# Substitutions in a minibinder against a SnoaL-like domain-containing protein

The target is a SnoaL-like domain-containing protein from Sphingobacterium.

Target sequence: MKPTVPTYCGNSPKMQLIADFNLAFAAGDIQKVLSYVHDDIQWEMLGDQIITGHEAIAAFIKEHANLQVVSWEVEDILSHGRLGSARGTVQLDKQTIYFADFYTFTSTAANAKIKKIKTLAISKTLQKGILPGF

Starting binder sequence: SIREELEAALEALERAIDRLEDRMAEADRRASSSDRPESGHNSAAMVFRLLRLKRMEARVEQMLRELEAQ

Computed backbone of the complex, before any changes:
Amino acid sequence: MKPTVPTYCGNSPKMQLIADFNLAFAAGDIQKVLSYVHDDIQWEMLGDQIITGHEAIAAFIKEHANLQVVSWEVEDILSHGRLGSARGTVQLDKQTIYFADFYTFTSTAANAKIKKIKTLAISKTLQKGILPGF
Amino acid sequence: SIREELEAALEALERAIDRLEDRMAEADRRASSSDRPESGHNSAAMVFRLLRLKRMEARVEQMLRELEAQ
């Protein structure tokens, strides 16, 4: 699947990097994803687990690439200094997942690598037979 | 056989997903009808667990497709 990302990210290198990282991740492009992240990358899924290092990230992407979702939208990509953020939605058959990702880069440099990602997520179960607006 | 083991794993994953989705739906119903804001606890943990189970299901489905292509 291919997520949507905001078109405005091209004016900020870190915002564009976050957009490209998410696109590469969704495409299962392991080499491209790893090119954006530090060797000691730490990805924390708050309340669940932390995965660390390139090997663990690559394994996660391999499994994730087979996941079937209805849609994936990445929105509100921002950056400031060493920090960045994105939020969005993943639509599944029976749930909508709302996520927020927080990025820490190795430096303020435009080509700095991602050192940490922290992800928050919540969900809402879709109710059968309820039309939008009801 | 390997195929039979993978099929059994797929069925177990589907049951686990169904049970988790039922619990998530119940938690959503309680949150919508409750005056207690804490009634929907552990929603973040349930989300990541659901995604993990779905990734495992997708991997087993891929392995089955690969066996069928032999």

All structures and outcomes here are computed predictions, and none has been confirmed by experiment.

## M56R

According to the prediction, the M56R candidate binds the target better than the starting design. Position 56 lies in the binder's second helix, where neither methionine nor arginine keeps contact with the target, so the contacts do not explain the gain. This candidate becomes the working design.

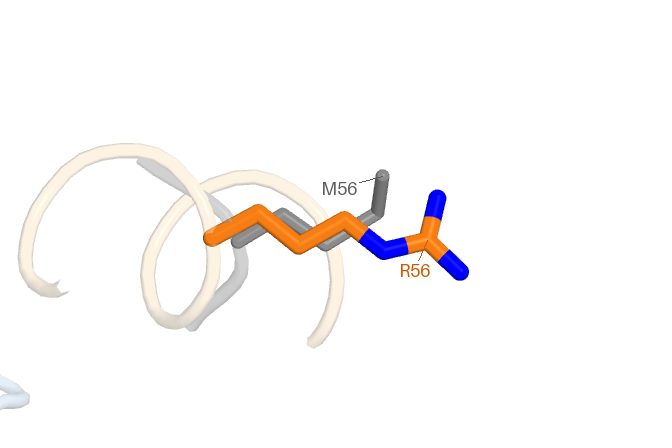
M56R, with the old side chain in gray and the new in orange; target residues, blue in other close-ups, are too distant to be drawn. Each close-up shows one of several predicted models, with close polar atoms joined by dashes; the description keeps to bonds found in a majority of the models.

## F48Y and L51T

If we introduce F48Y and L51T in helix 2, predicted binding becomes far weaker. In the working design, F48 rests against target M45, D48, T119 and A121, and L51 against target I97. The candidate cannot be placed reliably on the target. Adding hydroxyls to this largely nonpolar patch may be costly, but the two effects cannot be separated. Neither substitution is kept.

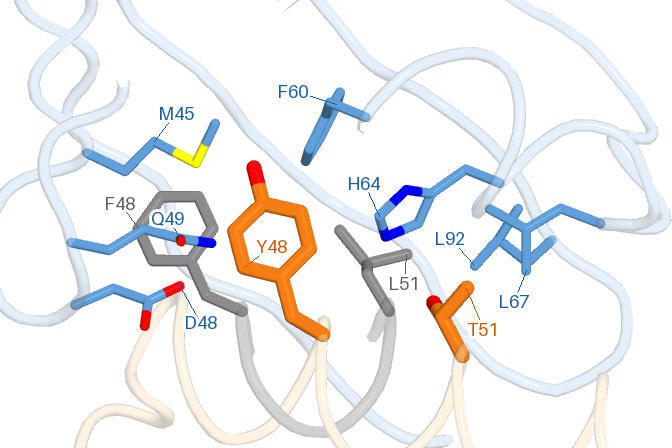
F48Y and L51T, with target residues including M45, D48, F60 and L67.

## H41Y

Consider H41Y, which is expected to hurt binding. Neither histidine nor tyrosine at this binder loop position holds a contact with the target, leaving the loss unexplained. The working design keeps H41.

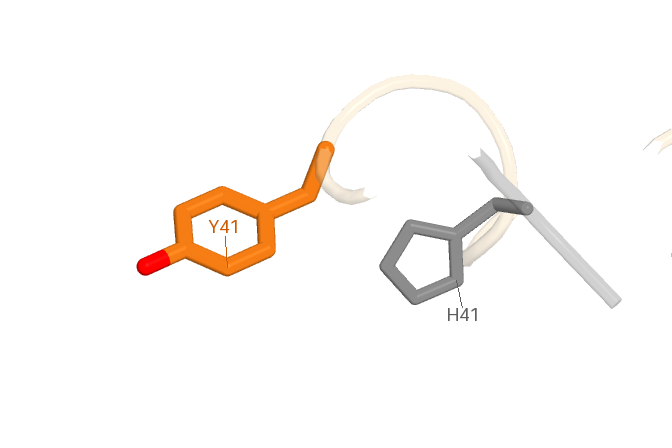
H41Y, with the old binder laid onto the new pose and no target residue near enough to draw.

## E21Y and D28E

The candidate with E21Y and D28E, both in helix 1, is predicted to bind worse than the working design. Y21 trades the salt bridge to target K94 for a hydrogen bond to target D93 and packing against target K94 and Q95. E28 preserves the aspartate's contacts with target K124 and T125.

Elsewhere, binder M24 meets target Q95 and binder K54 pairs with target D93. The lost charge pair at position 21 may outweigh these additions, though this candidate does not isolate it. The pair is dropped.

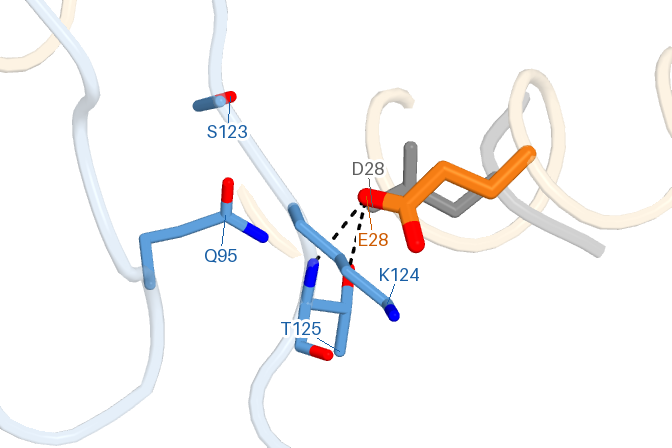
D28E beside target Q95, S123, K124 and T125.

## R52E

With R52E in helix 2, we see looser modelled binding. R52 forms a salt bridge with target D48, whereas glutamate finds no lasting partner, and binder V47 also loses its packing against target A121. Replacing an attractive charge with one that repels the target's aspartate is the likely cause. R52 stays.

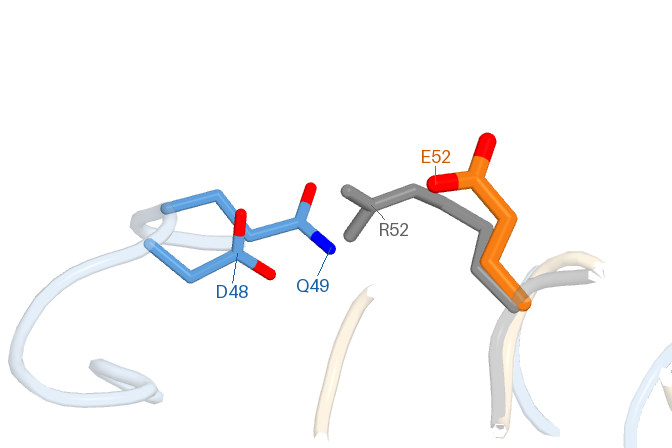
R52E with target D48 and Q49.

## E21M

Turning to E21M, the computed effect on binding is a large loss. Methionine cannot form the salt bridge that ties this helix 1 position to target K94, and the candidate has no dependable docked arrangement. Together with the tyrosine result, this suggests that position 21 needs its negative charge. E21 is retained.

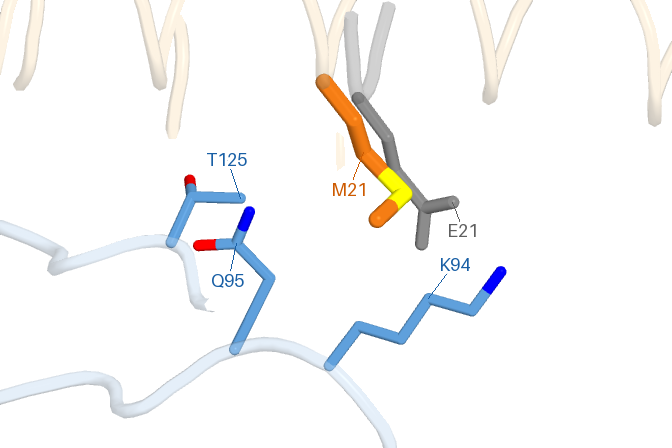
E21M near target K94, Q95 and T125.

## K54L and R55M

The prediction has the K54L and R55M candidate binding far worse than the working design. In helix 2, K54 packs against target L92, while leucine only grazes target L67 and L92. M55 keeps the arginine's neighbors, target F60, E63, H64 and L67, and binder E21 gains packing against target K94.

Since much of the packing survives, the loss may reflect the removal of positive charge, including that beside target E63. Neither substitution can be blamed alone, and both are discarded.

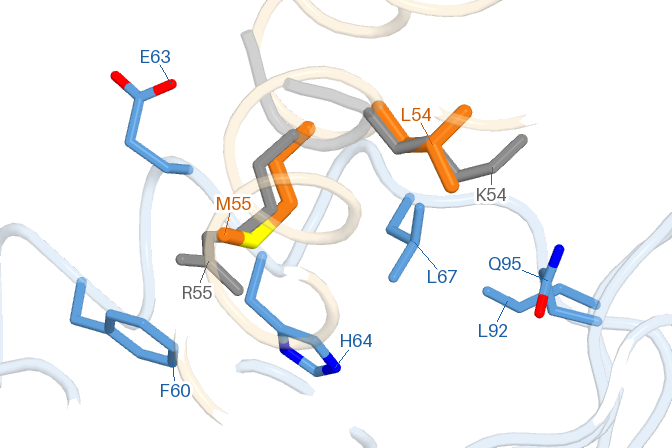
K54L and R55M among target F60, E63, H64, L67, L92 and Q95.

## A44S and R56Q

If we make A44S and R56Q in helix 2, predicted binding holds about steady. A44 only brushes target L46 and A121, whereas S44 hydrogen bonds to the backbone of target A121, partly through its own backbone. Position 56 remains out of contact. Binder F48 gains packing with target L120, and binder D28 loses packing with target T125. These shifts may offset one another, and the working design is unchanged.

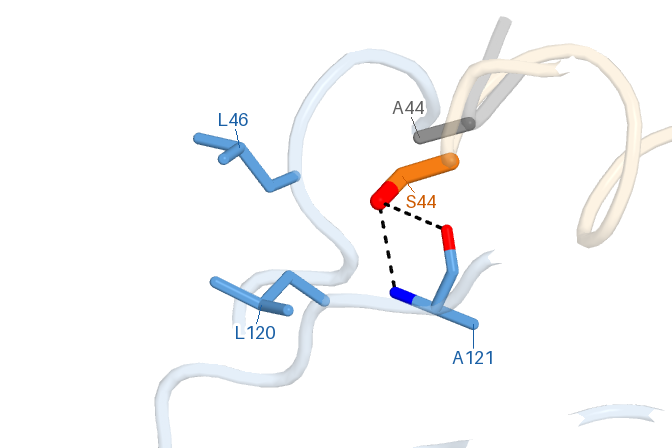
A44S with target L46, L120 and A121.

## A44R

Take A44R, which makes little difference to expected binding. Arginine gives up the alanine's light touch on target L46 and A121 and finds no stable replacement, suggesting that the methyl group contributes little. The substitution is not adopted.

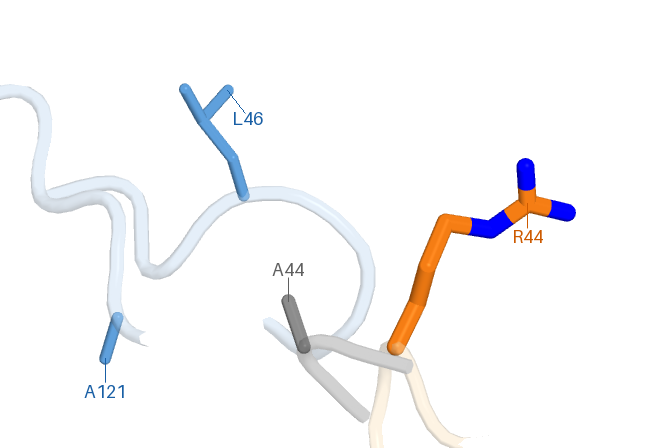
A44R near target L46 and A121.

## D28E and A58G

By the prediction, the D28E and A58G candidate binds better than the working design. In helix 1, the longer E28 still packs against target K124 and T125 and hydrogen bonds to the latter's backbone and side chain. In helix 2, glycine loses most of the alanine's contact with target N66.

The surrounding interface shifts too. Binder K54 gains a salt bridge with target D93, although binder E21 now sits near that like charge. Binder L51 moves from target I97 to L67, and binder V47 leaves target A121 and S123. A slight reseating of the helices may underlie the gain, which cannot be assigned to either substitution. Both enter the working design.

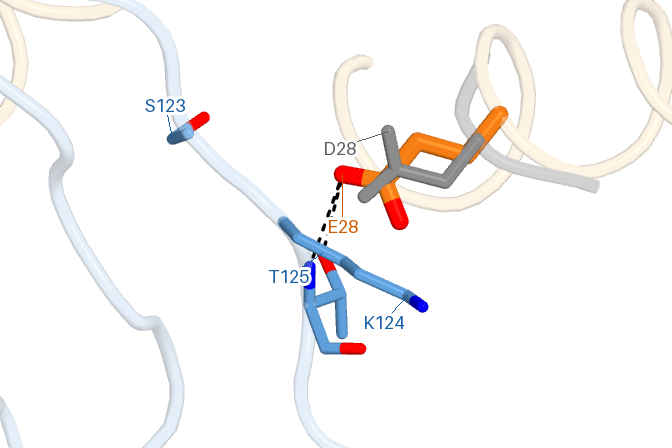
D28E alongside target S123, K124 and T125.

## A44I and R55Y

Introducing A44I and R55Y gives much looser modelled binding. In the working design, A44 has only marginal contacts, while R55 lies against target F60, E63, H64 and L67 and hydrogen bonds to that histidine. The candidate's placement is too uncertain to read new contacts. The tolerance of position 44 so far makes the rigid, uncharged tyrosine the likelier cause, though that is an inference. Neither is kept.

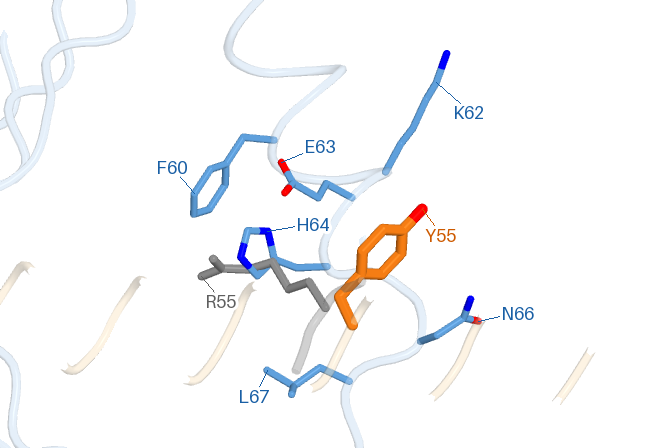
R55Y with target residues including F60, E63, H64 and L67.

## A44P

Next is A44P, which leaves predicted binding about the same. Proline skims target L46 and loses the alanine's faint contact with target A121. The position is near the start of helix 2, where proline is often tolerated. A44 remains.

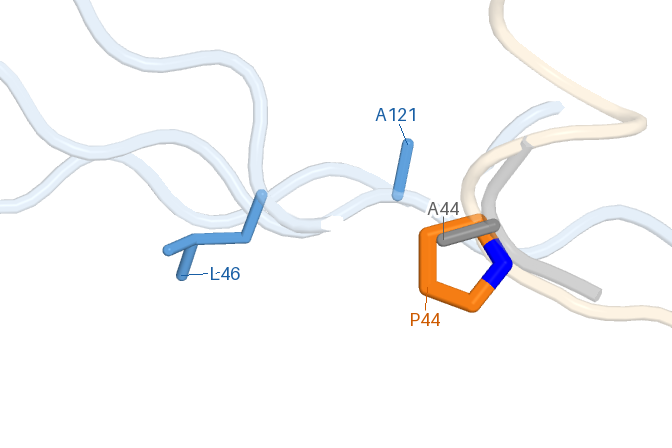
A44P beside target L46 and A121.

## F48V

The F48V candidate is computed to bind far worse than the working design. Phenylalanine spans target M45, D48, T119 and A121, but valine reaches only target D48. The smaller side chain probably leaves this strand surface poorly covered. Binder E21 no longer sits near the like charge of target D93, but any relief is insufficient. F48 stays.

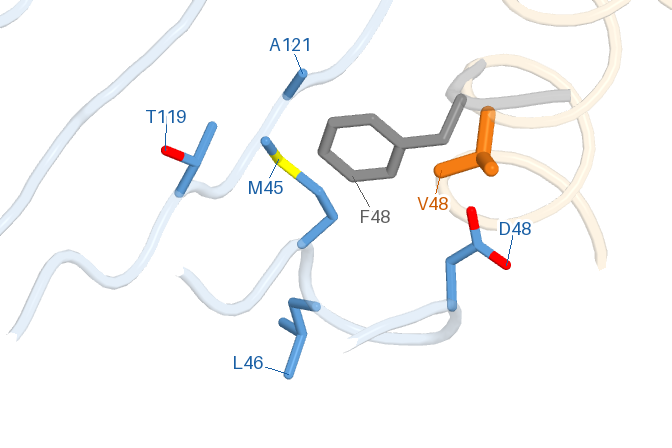
F48V with target M45, L46, D48, T119 and A121.

## H41Y and N42S

If we introduce H41Y and N42S in the loop, predicted binding tightens. Where H41 had no lasting contact, Y41 lies against target Y98, I122, S123 and K124. The hydrogen bond from N42 to target S123 gives way to a backbone-to-backbone bond from S42. Binder E38 and G40 gain backbone hydrogen bonds to target K124, and binder A44 pairs its backbone with that of target A121.

The loop appears to settle along the target strand. H41Y alone was unfavorable in an earlier working design, so serine may permit a conformation that brings the ring into use, but N42S is never tested alone. Both are carried forward.

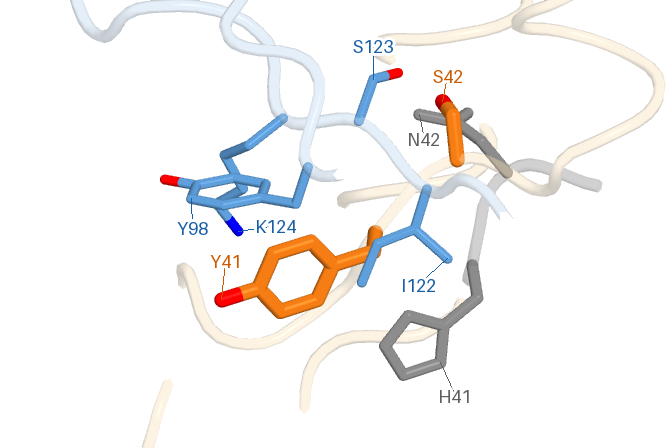
H41Y and N42S with target Y98, I122, S123 and K124, the old binder laid onto the new pose.

## R55N

Consider R55N, which is predicted to weaken binding. Asparagine hydrogen bonds to the target backbone at E63, A65, N66 and L67 and packs against target H64 and N66, while binder L51 picks up target L92. However, the arginine's packing against target F60, E63 and L67 is gone, as is its charge. The new hydrogen bonds apparently cannot replace a long, cationic side chain. R55 is retained.

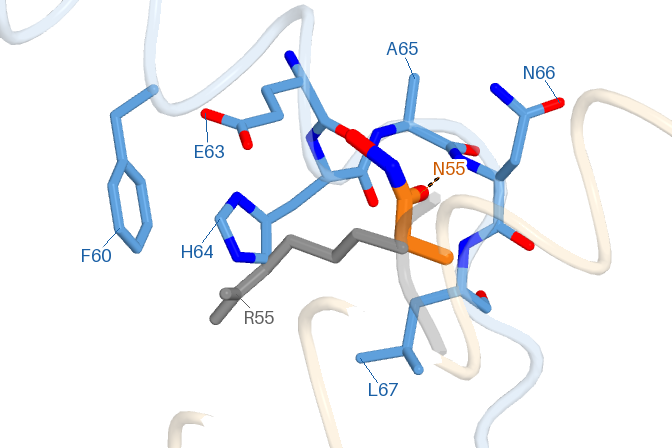
R55N among target F60, E63, H64, A65, N66 and L67.

## E28T

According to the prediction, the E28T candidate binds far worse than the working design. Threonine touches target K124 and Q127 but loses the packing and hydrogen bonds with target T125. Binder E38 and G40 also lose their backbone bonds to target K124, although binder S32 gains a hydrogen bond to target Q127. Aspartate and glutamate both engage target T125, so a carboxylate here may anchor helix 1 and support the loop. E28 stays.

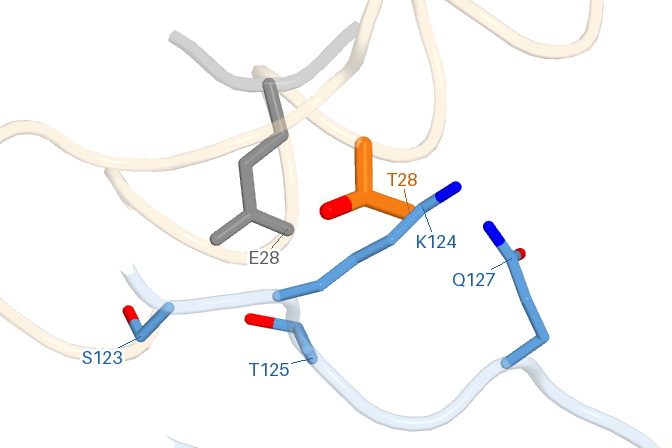
E28T with target S123, K124, T125 and Q127.

## E38D

With E38D in the loop, modelled binding is essentially steady. The shorter acid loses packing against target Q127 but keeps the backbone hydrogen bond to target K124, suggesting that this packing is dispensable. The working design keeps E38.

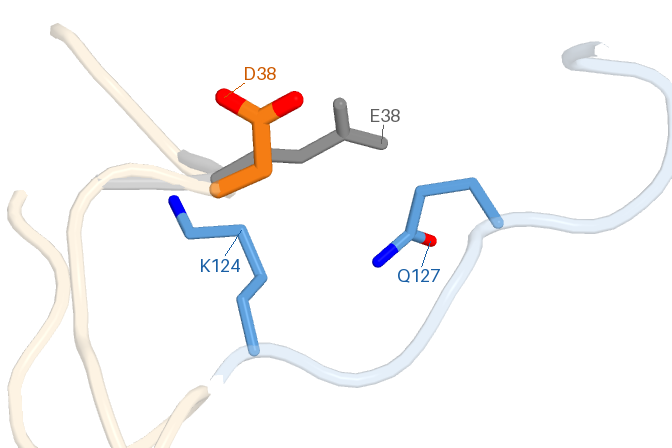
E38D near target K124 and Q127.

## A44P and F48V

Now take A44P with F48V, which leaves expected binding about unchanged. Proline, lacking an amide hydrogen, loses the backbone bond to target A121 but packs against target I122. V48 again reaches only target D48, giving up target M45 and A121, while binder V47 gains contact with that alanine.

F48V alone was very costly earlier. The newly engaged loop may reduce reliance on the ring, or proline may compensate; these candidates cannot distinguish the two. The pair is not adopted.

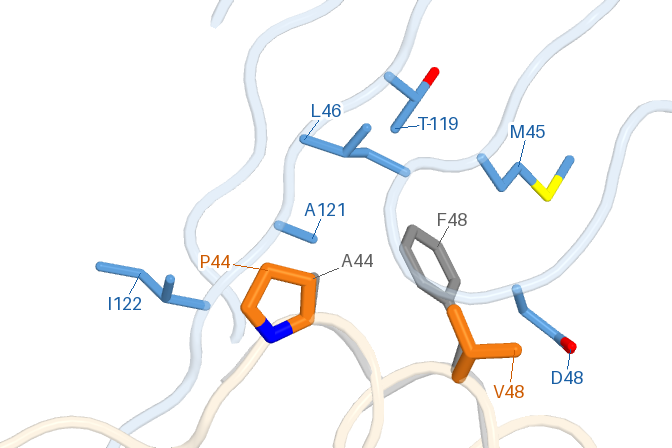
A44P and F48V with target M45, L46, D48, T119, A121 and I122.

## E38A and A44E

The E38A and A44E candidate is predicted to bind worse than the working design. A38 loses the backbone bond to target K124, which it now only grazes, and the packing against target Q127. E44 keeps the backbone bond to target A121 and adds packing with target L120 and A121, and binder V47 also meets target A121. A loosened loop is a plausible cause, but so is the cost of placing a charge against nonpolar residues. Neither substitution is kept.

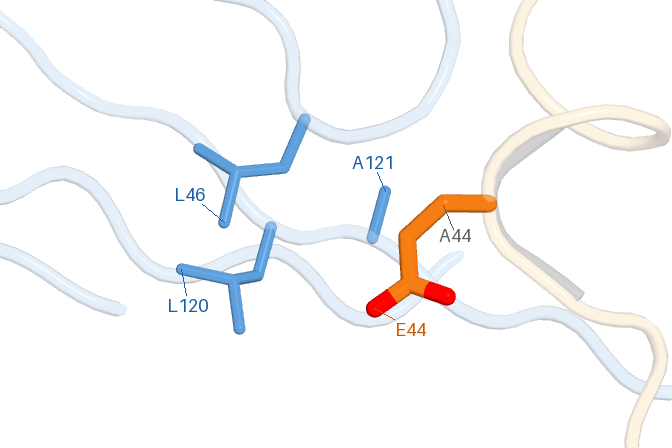
A44E beside target L46, L120 and A121.

## The resulting design

The best design overall carries D28E, H41Y, N42S, M56R and A58G. It is predicted to bind far better than the starting design, with a confidently modelled interface.

Final binder sequence: SIREELEAALEALERAIDRLEDRMAEAERRASSSDRPESGYSSAAMVFRLLRLKRREGRVEQMLRELEAQ

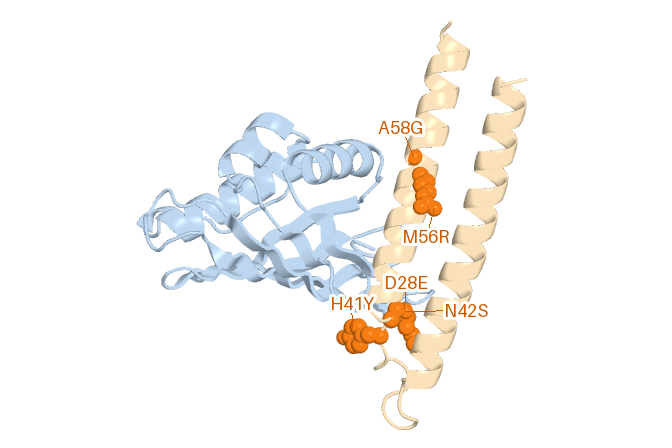
The whole final complex, with the target in pale blue, the binder in pale orange and side chains that differ from the start as orange spheres.

## What this target wants from a binder

On helix 1, the predictions favor acids: glutamate at 21 to pair with target K94, and a carboxylate at 28 to hydrogen bond with target T125. In the loop, they favor Y41 together with S42, and a backbone that bonds to target A121, S123 and K124. Either acid serves at binder position 38.

On helix 2, they favor nonpolar V47, F48 and L51 against the target's strands, with basic residues alongside: R52 for target D48, K54 by target L67 and L92, and R55 and R59 around target E63. Binder position 44 tolerates several side chains without benefit. R56 helps without a direct contact, and G58 is supported only in combination with E28.

The predictions argue against removing the acids at 21 and 28, reversing the charge at 52, replacing the arginine at 55, or adding hydroxyls at 48 and 51 together. Phenylalanine remains the safer choice at 48, since valine is tolerated only in a candidate that also has P44 and the engaged loop.